# Side-chain substitutions in an antibody Fv against a bacterial PIN domain protein

The target, a bacterial PIN domain-containing protein: MITFVDTNVLLDVFLPDPRWGEASKKLLDQAYAQGSLIINEIIYAELAPQFTGRSLLDDTLKVLGIRIVSLDLESAYGAGMKWKEYRKAGGTRNRVLADFLIAAHAKMHADRLLTRDRGFYKKYFSDIEIF

The starting antibody Fv: VH: QVQLVQSGAEVKKPGASVKVSCKAFGYTFSINAIHWVRQAPGQGLEWVGWIVIRNGDTKYAQKFQGRVTMTRDTSISTAYMELSRLRSDDTAVYYCARLQILLAELVLDVWGQGTMVTVSS VL: DIQMTQSPSSVSASVGDRVTIACRASQDINNGVNWYQQRPGKAPQLLIYAASNLYSGVPSRFSGSGSGTDFTLTINSLQPEDFATYYCQQNYNSALTFGGGTKLEIK

Folding the sequences together gives this model.
Amino acid sequence: MITFVDTNVLLDVFLPDPRWGEASKKLLDQAYAQGSLIINEIIYAELAPQFTGRSLLDDTLKVLGIRIVSLDLESAYGAGMKWKEYRKAGGTRNRVLADFLIAAHAKMHADRLLTRDRGFYKKYFSDIEIF
Amino acid sequence: QVQLVQSGAEVKKPGASVKVSCKAFGYTFSINAIHWVRQAPGQGLEWVGWIVIRNGDTKYAQKFQGRVTMTRDTSISTAYMELSRLRSDDTAVYYCARLQILLAELVLDVWGQGTMVTVSS
Amino acid sequence: DIQMTQSPSSVSASVGDRVTIACRASQDINNGVNWYQQRPGKAPQLLIYAASNLYSGVPSRFSGSGSGTDFTLTINSLQPEDFATYYCQQNYNSALTFGGGTKLEIK
Repeated sequence: MITFVDTNVLLDVFLPDPRWGEASKKLLDQAYAQGSLIINEIIYAELAPQFTGRSLLDDTLKVLGIRIVSLDLESAYGAGMKWKEYRKAGGTRNRVLADFLIAAHAKMHADRLLTRDRGFYKKYFSDIEIF
Repeated sequence: QVQLVQSGAEVKKPGASVKVSCKAFGYTFSINAIHWVRQAPGQGLEWVGWIVIRNGDTKYAQKFQGRVTMTRDTSISTAYMELSRLRSDDTAVYYCARLQILLAELVLDVWGQGTMVTVSS
Repeated sequence: DIQMTQSPSSVSASVGDRVTIACRASQDINNGVNWYQQRPGKAPQLLIYAASNLYSGVPSRFSGSGSGTDFTLTINSLQPEDFATYYCQQNYNSALTFGGGTKLEIK
């Protein structure tokens, strides 16, 4: 089973977050036991500000057994069209294109998405399992 | 309590090999990496390399490439470092240390007691 | 490779003194410095991580500061148990590098 991991779940473990750290760690450990963990360049970029150097980020991902799967144009196009639908349906402007890229990429390259933002993804991306 | 317990002291002749063990207690071994660091008598700390426990991936300091092999056995929570073609300047205390992530930093938070390896003719 | 230069190589000080140990990196490493204490005959122990964060159980008389290339470890009110060698260590990249060490001796 392949699990795509959202930025905030990883940050909960890295910092750690005093409220969510234990819950996110348990879910991440469970997901690893059930298969492999992946991210893309968007998650990578969102993690980068927390690390003093690129090598440190890369080694941290390696220690956790996280693979990077590159974003493709089919996922990017699907994300753009979903974002258009979201805005047309009256969606708030506090959602950026990156959220849609994460969801579309996870749909194409993973079996499920591990995220704390369950309501948004369940509502707008009902065809992907939210873990 | 979290601890790392290493195998006992070794005396070896030049040209031999040594394999040091590092057994982990009190935490889930597979979710961390293990670093190996050595210290020659009266000298500073020198990084040897590390192993990612989840998949067995390794990285070695250039000085040790071709002579060091790091492995693990997750069924007994044990990491190993083997150093071949020993020379007298390999005489040192060899430490294992657990890698931990704190504030997005990689730290060596728990160290084994050290294993003295003496290489003499 | 990133080189870590510690100074001084040794310090003689009295109980109750304030001691400062310096560490310089060969390039900007942001806050990517850890500090370790090694008592005679013992394994190193983590004191400070990410330049200024005190590891759990470390006495508050220890503190770290600095960023970029220049870092310091400070011991306020030196105690007899602080006899040790202190190492800085960069982890800005994957090739861990230790400073040469600073031996702290009671005068």

The site was largely helical. Target L56, D59, T60, K62 and V63 formed a surface that met heavy A33 of CDR-H1, W50 and V52 of CDR-H2, and L99 and L106 of CDR-H3. Elsewhere in CDR-H3, heavy I101 lay against target F14, T60 and L64, while heavy L103 and A104 made main-chain hydrogen bonds with target F14. At the edges, heavy R54 rested on target Y32, and the light chain reached target T52, G53 and D59.

All structures and outcomes described here were predicted by a model, and none was measured in an experiment. Antibody residues are marked heavy or light and numbered sequentially along each chain. Each design was compared with the baseline, the best variant up to that point.

## CDR-H1, CDR-H2 and the light-chain rim

Design 1, heavy S30T, scored about level with the starting baseline. Neither serine nor threonine kept up a contact with the target, so the added methyl group apparently had nothing to act on. Serine was retained.

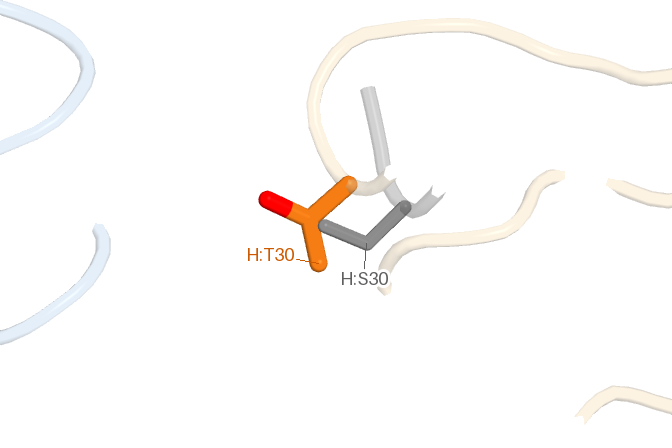
Heavy S30T, with no target residue near enough to draw; close-ups show the old side chain in gray, the new one in orange and target residues in blue. Dashes in these pictures mark polar contacts in a single prediction; the description keeps to bonds found in a majority of the models.

Light N93L, in design 2, left predicted affinity essentially unchanged. The CDR-L3 asparagine had only grazed target S55, and leucine did no more than graze S55 and D59, probably burying little of its nonpolar surface. Heavy R54 picked up a contact with target G65, but the baseline stood.

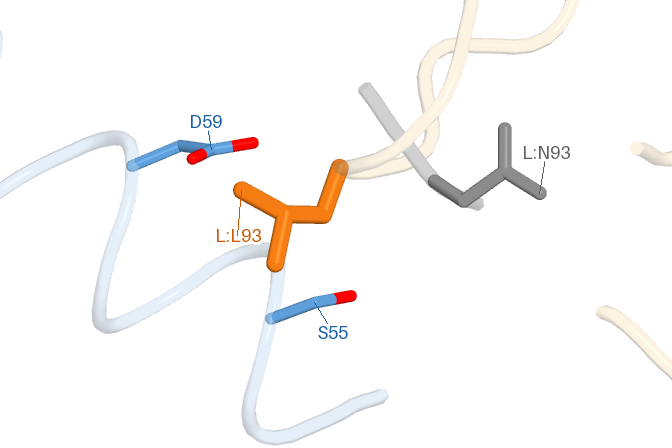
Light N93L beside target S55 and D59, with the old binder laid onto the new pose.

With heavy V52R, design 3 scored far below the baseline. Valine had fitted against target K62 and V63, whereas the arginine variant could not be placed reliably on the target. A long, charged side chain plausibly suited neither the space left by valine nor the neighboring lysine.

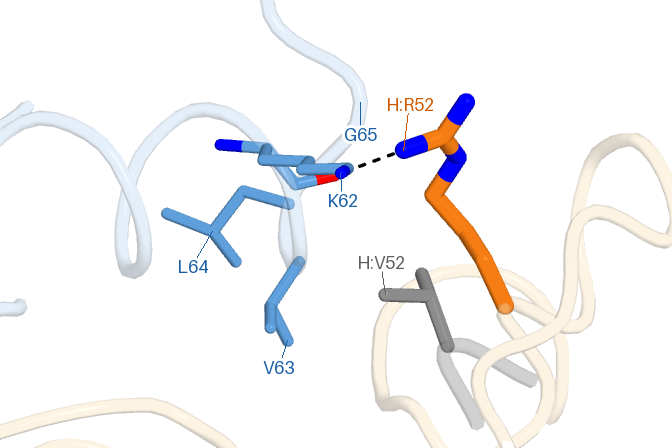
Heavy V52R with target K62, V63, L64 and G65.

Design 4 carried light N93D and made no appreciable difference to the modelled interaction. Aspartate, like asparagine, merely brushed target S55. With an amide, a hydrocarbon and an acid all faring alike, this position appeared to contribute little, and asparagine stayed.

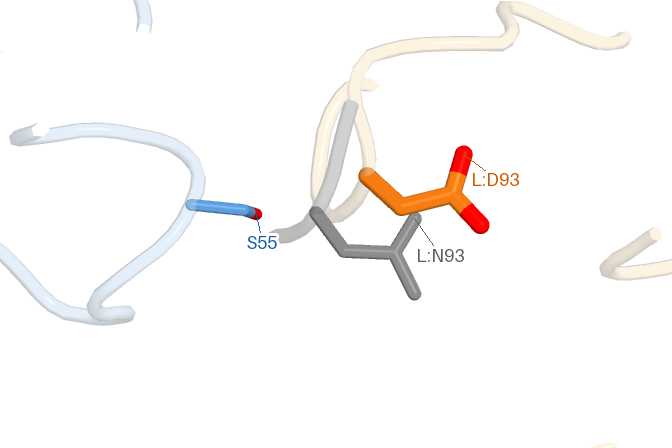
Light N93D next to target S55.

In design 5, light G32R, predicted affinity held steady. Glycine had made no lasting contact from CDR-L1, and arginine reached target L56. The new packing may have been offset by the cost of restraining a flexible, charged side chain beside a leucine. It was not carried forward.

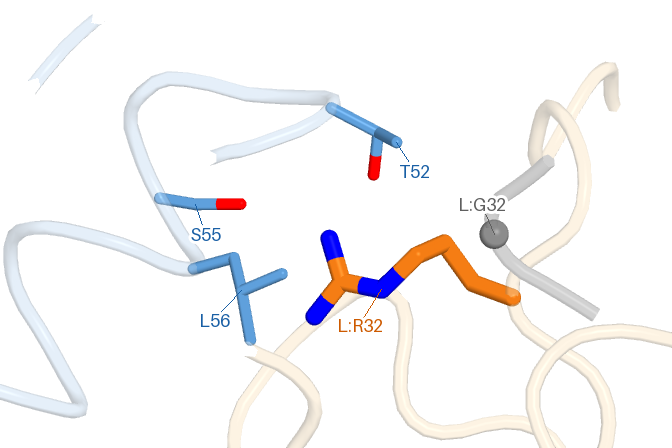
Light G32R with target T52, S55 and L56.

Heavy R54K, design 6, scored on a par with the baseline. Lysine preserved the positive charge and the packing against target Y32, and added hydrogen bonds to the backbone of target Y32 and G35. Heavy I31 also met target D29, but heavy V52 lost target K62 and heavy L106 lost target D59. These changes seemed to cancel, and arginine remained.

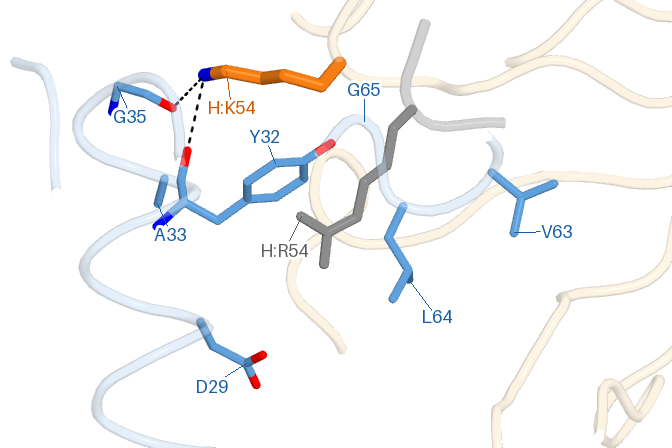
Heavy R54K among target residues including D29, Y32, G35 and L64.

Predicted affinity decreased with light S94R in design 7. The small CDR-L3 serine had sat against target D59. Although arginine can pair with aspartate, no dependable model of this complex emerged, so the cause was uncertain. There may have been too little room for the larger residue.

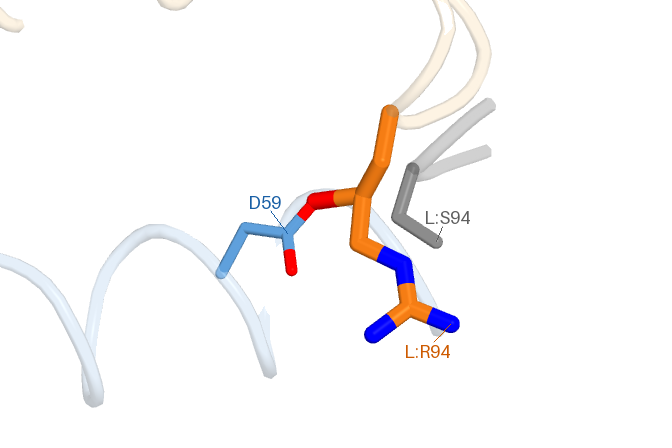
Light S94R and target D59.

## The loops around target F14 and the L56 to V63 helix

Design 8 introduced heavy L106W, and the modelled interaction got much stronger. Leucine had covered target L56, D59 and T60. Tryptophan kept these contacts, extended to target V63 and formed a hydrogen bond with T60. Its broad indole ring probably suited this helix because it could span successive turns while offering a polar NH group.

Nearby, heavy K59 gained a salt bridge with target D59, while heavy I101 gave up its packing against target T60 and L64. This design became the baseline.

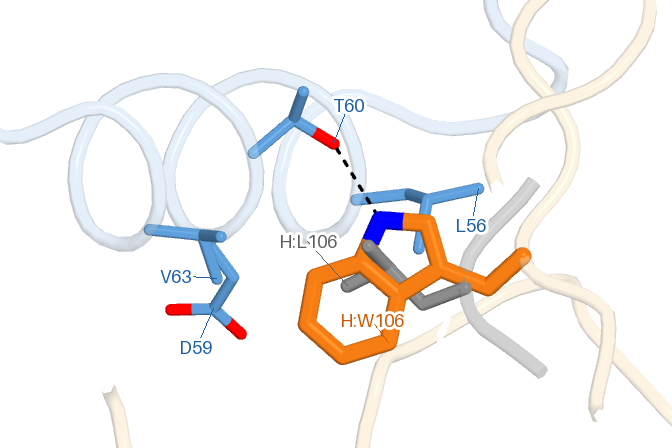
Heavy L106W with target L56, D59, T60 and V63.

Heavy W50A, in design 9, was predicted to destabilize the complex. In the new baseline this CDR-H2 tryptophan lay against target D59, but alanine made no persistent contact. The salt bridge from heavy K59 to target D59 also disappeared, suggesting that the ring both supplied surface and helped position the charged pair.

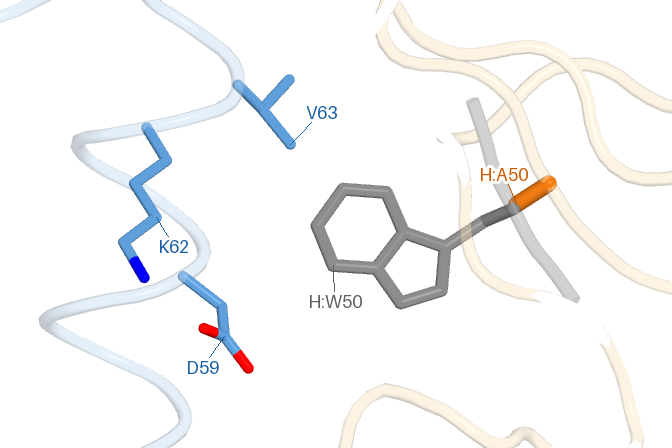
Heavy W50A with target D59, K62 and V63.

For design 10, heavy L103M/W106R, predicted affinity was far lower. Methionine preserved the main-chain hydrogen bonds with target F14 and L15 but lost leucine's packing on L15. Arginine still touched target L56 and D59 and formed a salt bridge with D59, yet it no longer engaged T60 or V63. Heavy K59 and light S94 both lost target D59, while heavy I101 regained target T60.

In effect, one salt bridge replaced another while nonpolar packing was lost. That was a plausible cause, although the shares of the two substitutions could not be separated.

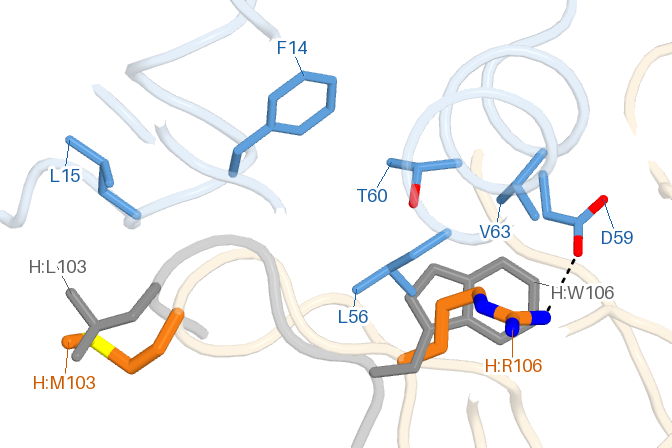
Heavy L103M/W106R with target F14, L15, L56, D59, T60 and V63.

Design 11, heavy S30V/I101K, scored far below the baseline. Heavy S30 had lacked a steady partner, whereas heavy I101 had leaned on target F14. The variant gave no trustworthy pose. Placing a lysine charge beside that nonpolar ring was the likelier problem, but neither substitution was tested alone.

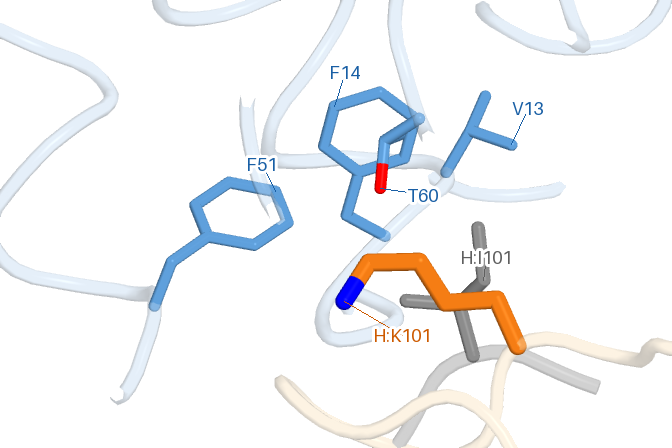
Heavy I101K with target V13, F14, F51 and T60.

The modelled interaction got weaker with heavy W106I in design 12. Isoleucine reached only target L56, giving up tryptophan's contacts with D59, T60 and V63. The heavy K59 salt bridge was lost too, although heavy I101 returned to target T60. Since leucine had also ranked below tryptophan, hydrophobicity alone seemed insufficient here, and the ring's reach and hydrogen bond probably mattered.

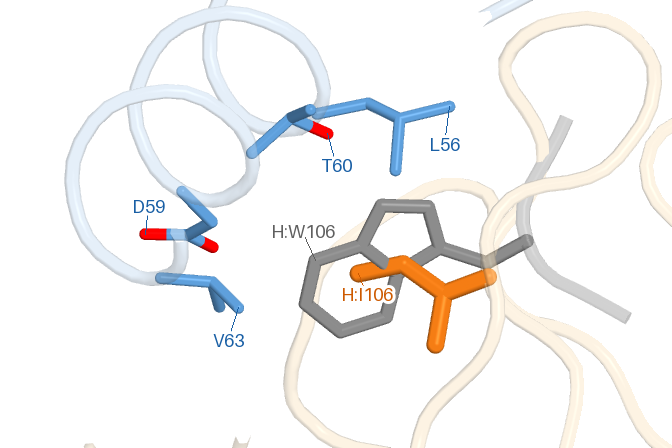
Heavy W106I with target L56, D59, T60 and V63.

## The flanks near target D29 and T52

Design 13 combined heavy S30T/light I29V, and predicted affinity increased. Where serine had made no stable contact, heavy T30 packed against target K25 and hydrogen-bonded to its backbone. It also bonded to target D29 through both side chain and main chain. Light V29, like the isoleucine before it, only skimmed target T52.

The new contacts pointed toward threonine, but heavy S30T alone had changed little on the earlier baseline, and light I29V was never isolated. The gain therefore belonged to the pair, and both joined heavy W106 in the baseline.

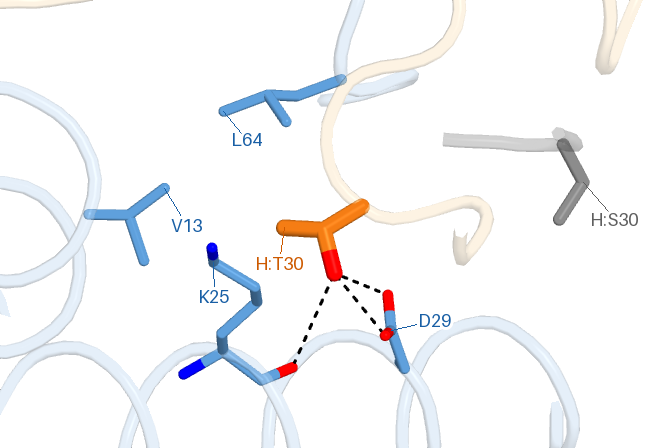
Heavy S30T with target V13, K25, D29 and L64, the old binder laid onto the new pose.

Heavy R54E placed design 14 below this baseline. Arginine had packed against target Y32 and donated a hydrogen bond to the backbone of target L64. Glutamate kept the packing and bonded to Y32 instead. Heavy T30 lost its hydrogen bonds, while light N93 gained one to target S55. Unlike arginine and lysine, a carboxylate cannot donate to backbone carbonyls, which could explain why the position tolerated lysine better than glutamate.

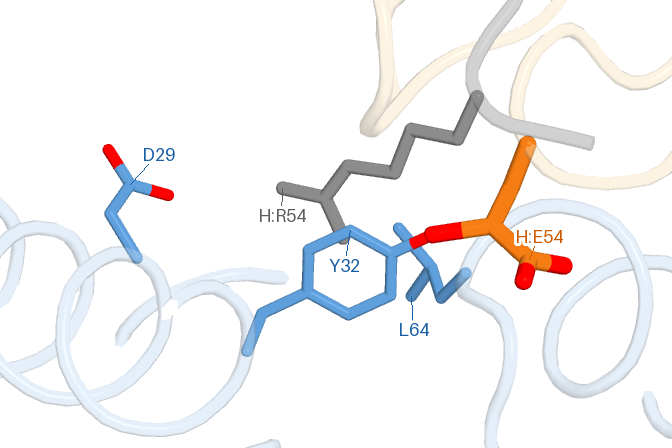
Heavy R54E with target D29, Y32 and L64.

In design 15, light N30L/N91W, predicted affinity was lower. Two asparagines at the margins of target T52 and L56 became larger residues that packed against them, leucine on T52 and tryptophan on L56. Heavy I31 also met target Y32, and the light S94 backbone bonded to target D59, but the heavy T30 hydrogen bonds vanished. The added bulk may have shifted the Fv, though the contacts alone did not explain the decline.

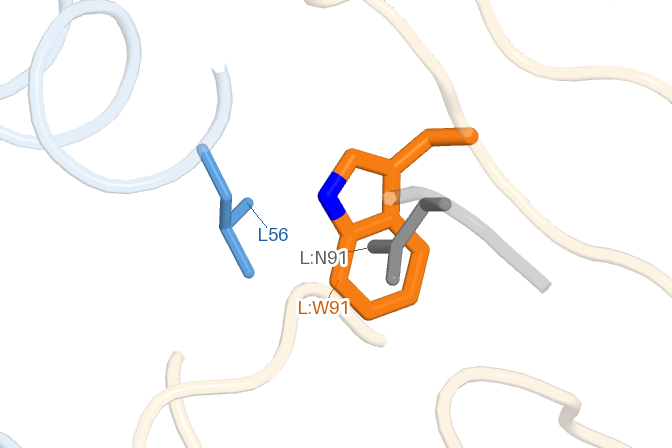
Light N91W beside target L56.

Light N91M/Y92S, design 16, was predicted to destabilize the complex. Methionine made fuller contact with target L56 than asparagine had, but serine could not replace the tyrosine ring over target T52 and G53. Heavy T30 again lost its hydrogen bonds, and heavy I101 gained target T60. Either the missing ring or the bulk at light position 91 could have been responsible, and neither substitution was kept.

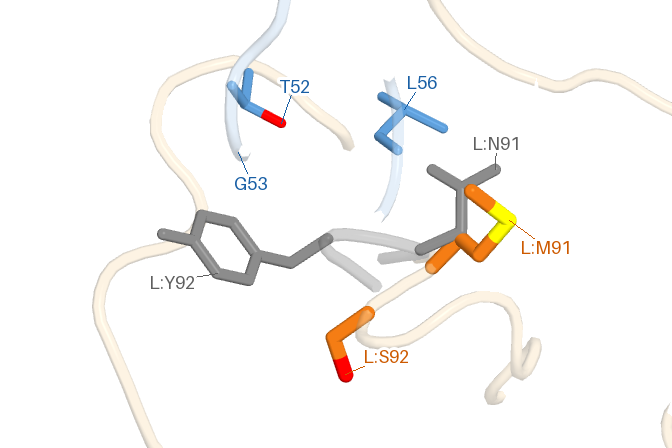
Light N91M/Y92S with target T52, G53 and L56.

Design 17, heavy E105R, scored above the baseline. The CDR-H3 glutamate had hydrogen-bonded to target T52. Arginine instead lay along T52 and bonded to the backbone of target Q50, an arrangement that probably suited its long aliphatic stem and hydrogen-donating tip. The light Y92 backbone gained a bond to target T52, heavy I31 met target D29, and heavy V52 met target K62.

The heavy T30 hydrogen bonds were lost here as well, so their absence was unlikely to be the whole explanation for designs 14 to 16. Heavy E105R was kept.

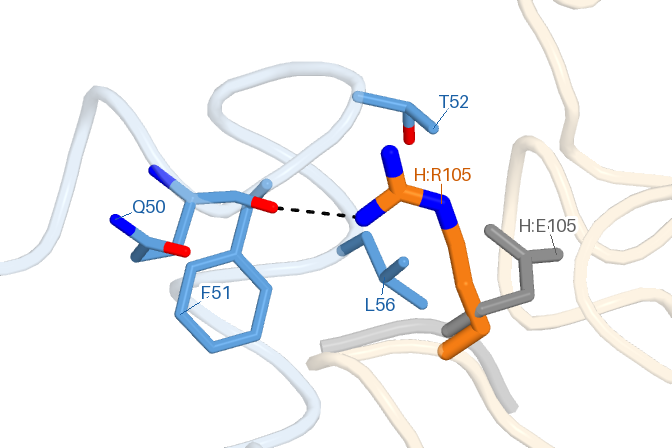
Heavy E105R with target Q50, F51, T52 and L56.

## The interface as a whole

Design 17 ranked highest in the series. It carried heavy S30T/E105R/L106W and light I29V, and its predicted affinity was far higher than that of the start, with a confidently modelled interface.

Its sequence: VH: QVQLVQSGAEVKKPGASVKVSCKAFGYTFTINAIHWVRQAPGQGLEWVGWIVIRNGDTKYAQKFQGRVTMTRDTSISTAYMELSRLRSDDTAVYYCARLQILLARWVLDVWGQGTMVTVSS VL: DIQMTQSPSSVSASVGDRVTIACRASQDVNNGVNWYQQRPGKAPQLLIYAASNLYSGVPSRFSGSGSGTDFTLTINSLQPEDFATYYCQQNYNSALTFGGGTKLEIK

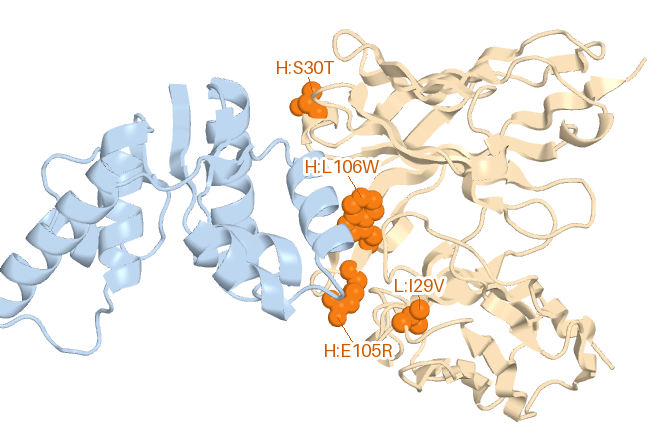
The final complex, with the target in pale blue, the binder in pale orange and the side chains that differ from the start as orange spheres.

Above all, the predictions favored tryptophan at heavy 106, spanning target L56, D59, T60 and V63. Around it, they favored a large aromatic at heavy 50 and a compact nonpolar residue at heavy 52, with heavy K59 and a small light S94 meeting target D59. Target F14 was held by nonpolar heavy I101 and the main chain of heavy 103 and 104. On the flanks, long hydrogen-bond donors suited the target's backbone: arginine or lysine at heavy 54, and arginine at heavy 105. Light Y92 covered target T52, while heavy T30 and light V29 were favored only as a pair.

The predictions argued against arginine at heavy 52 or light 94, glutamate at heavy 54, and smaller replacements for either tryptophan. Less certainly, because the substitutions came in pairs, they disfavored a charge at heavy 101, bulk at light 91 and loss of the ring at light 92.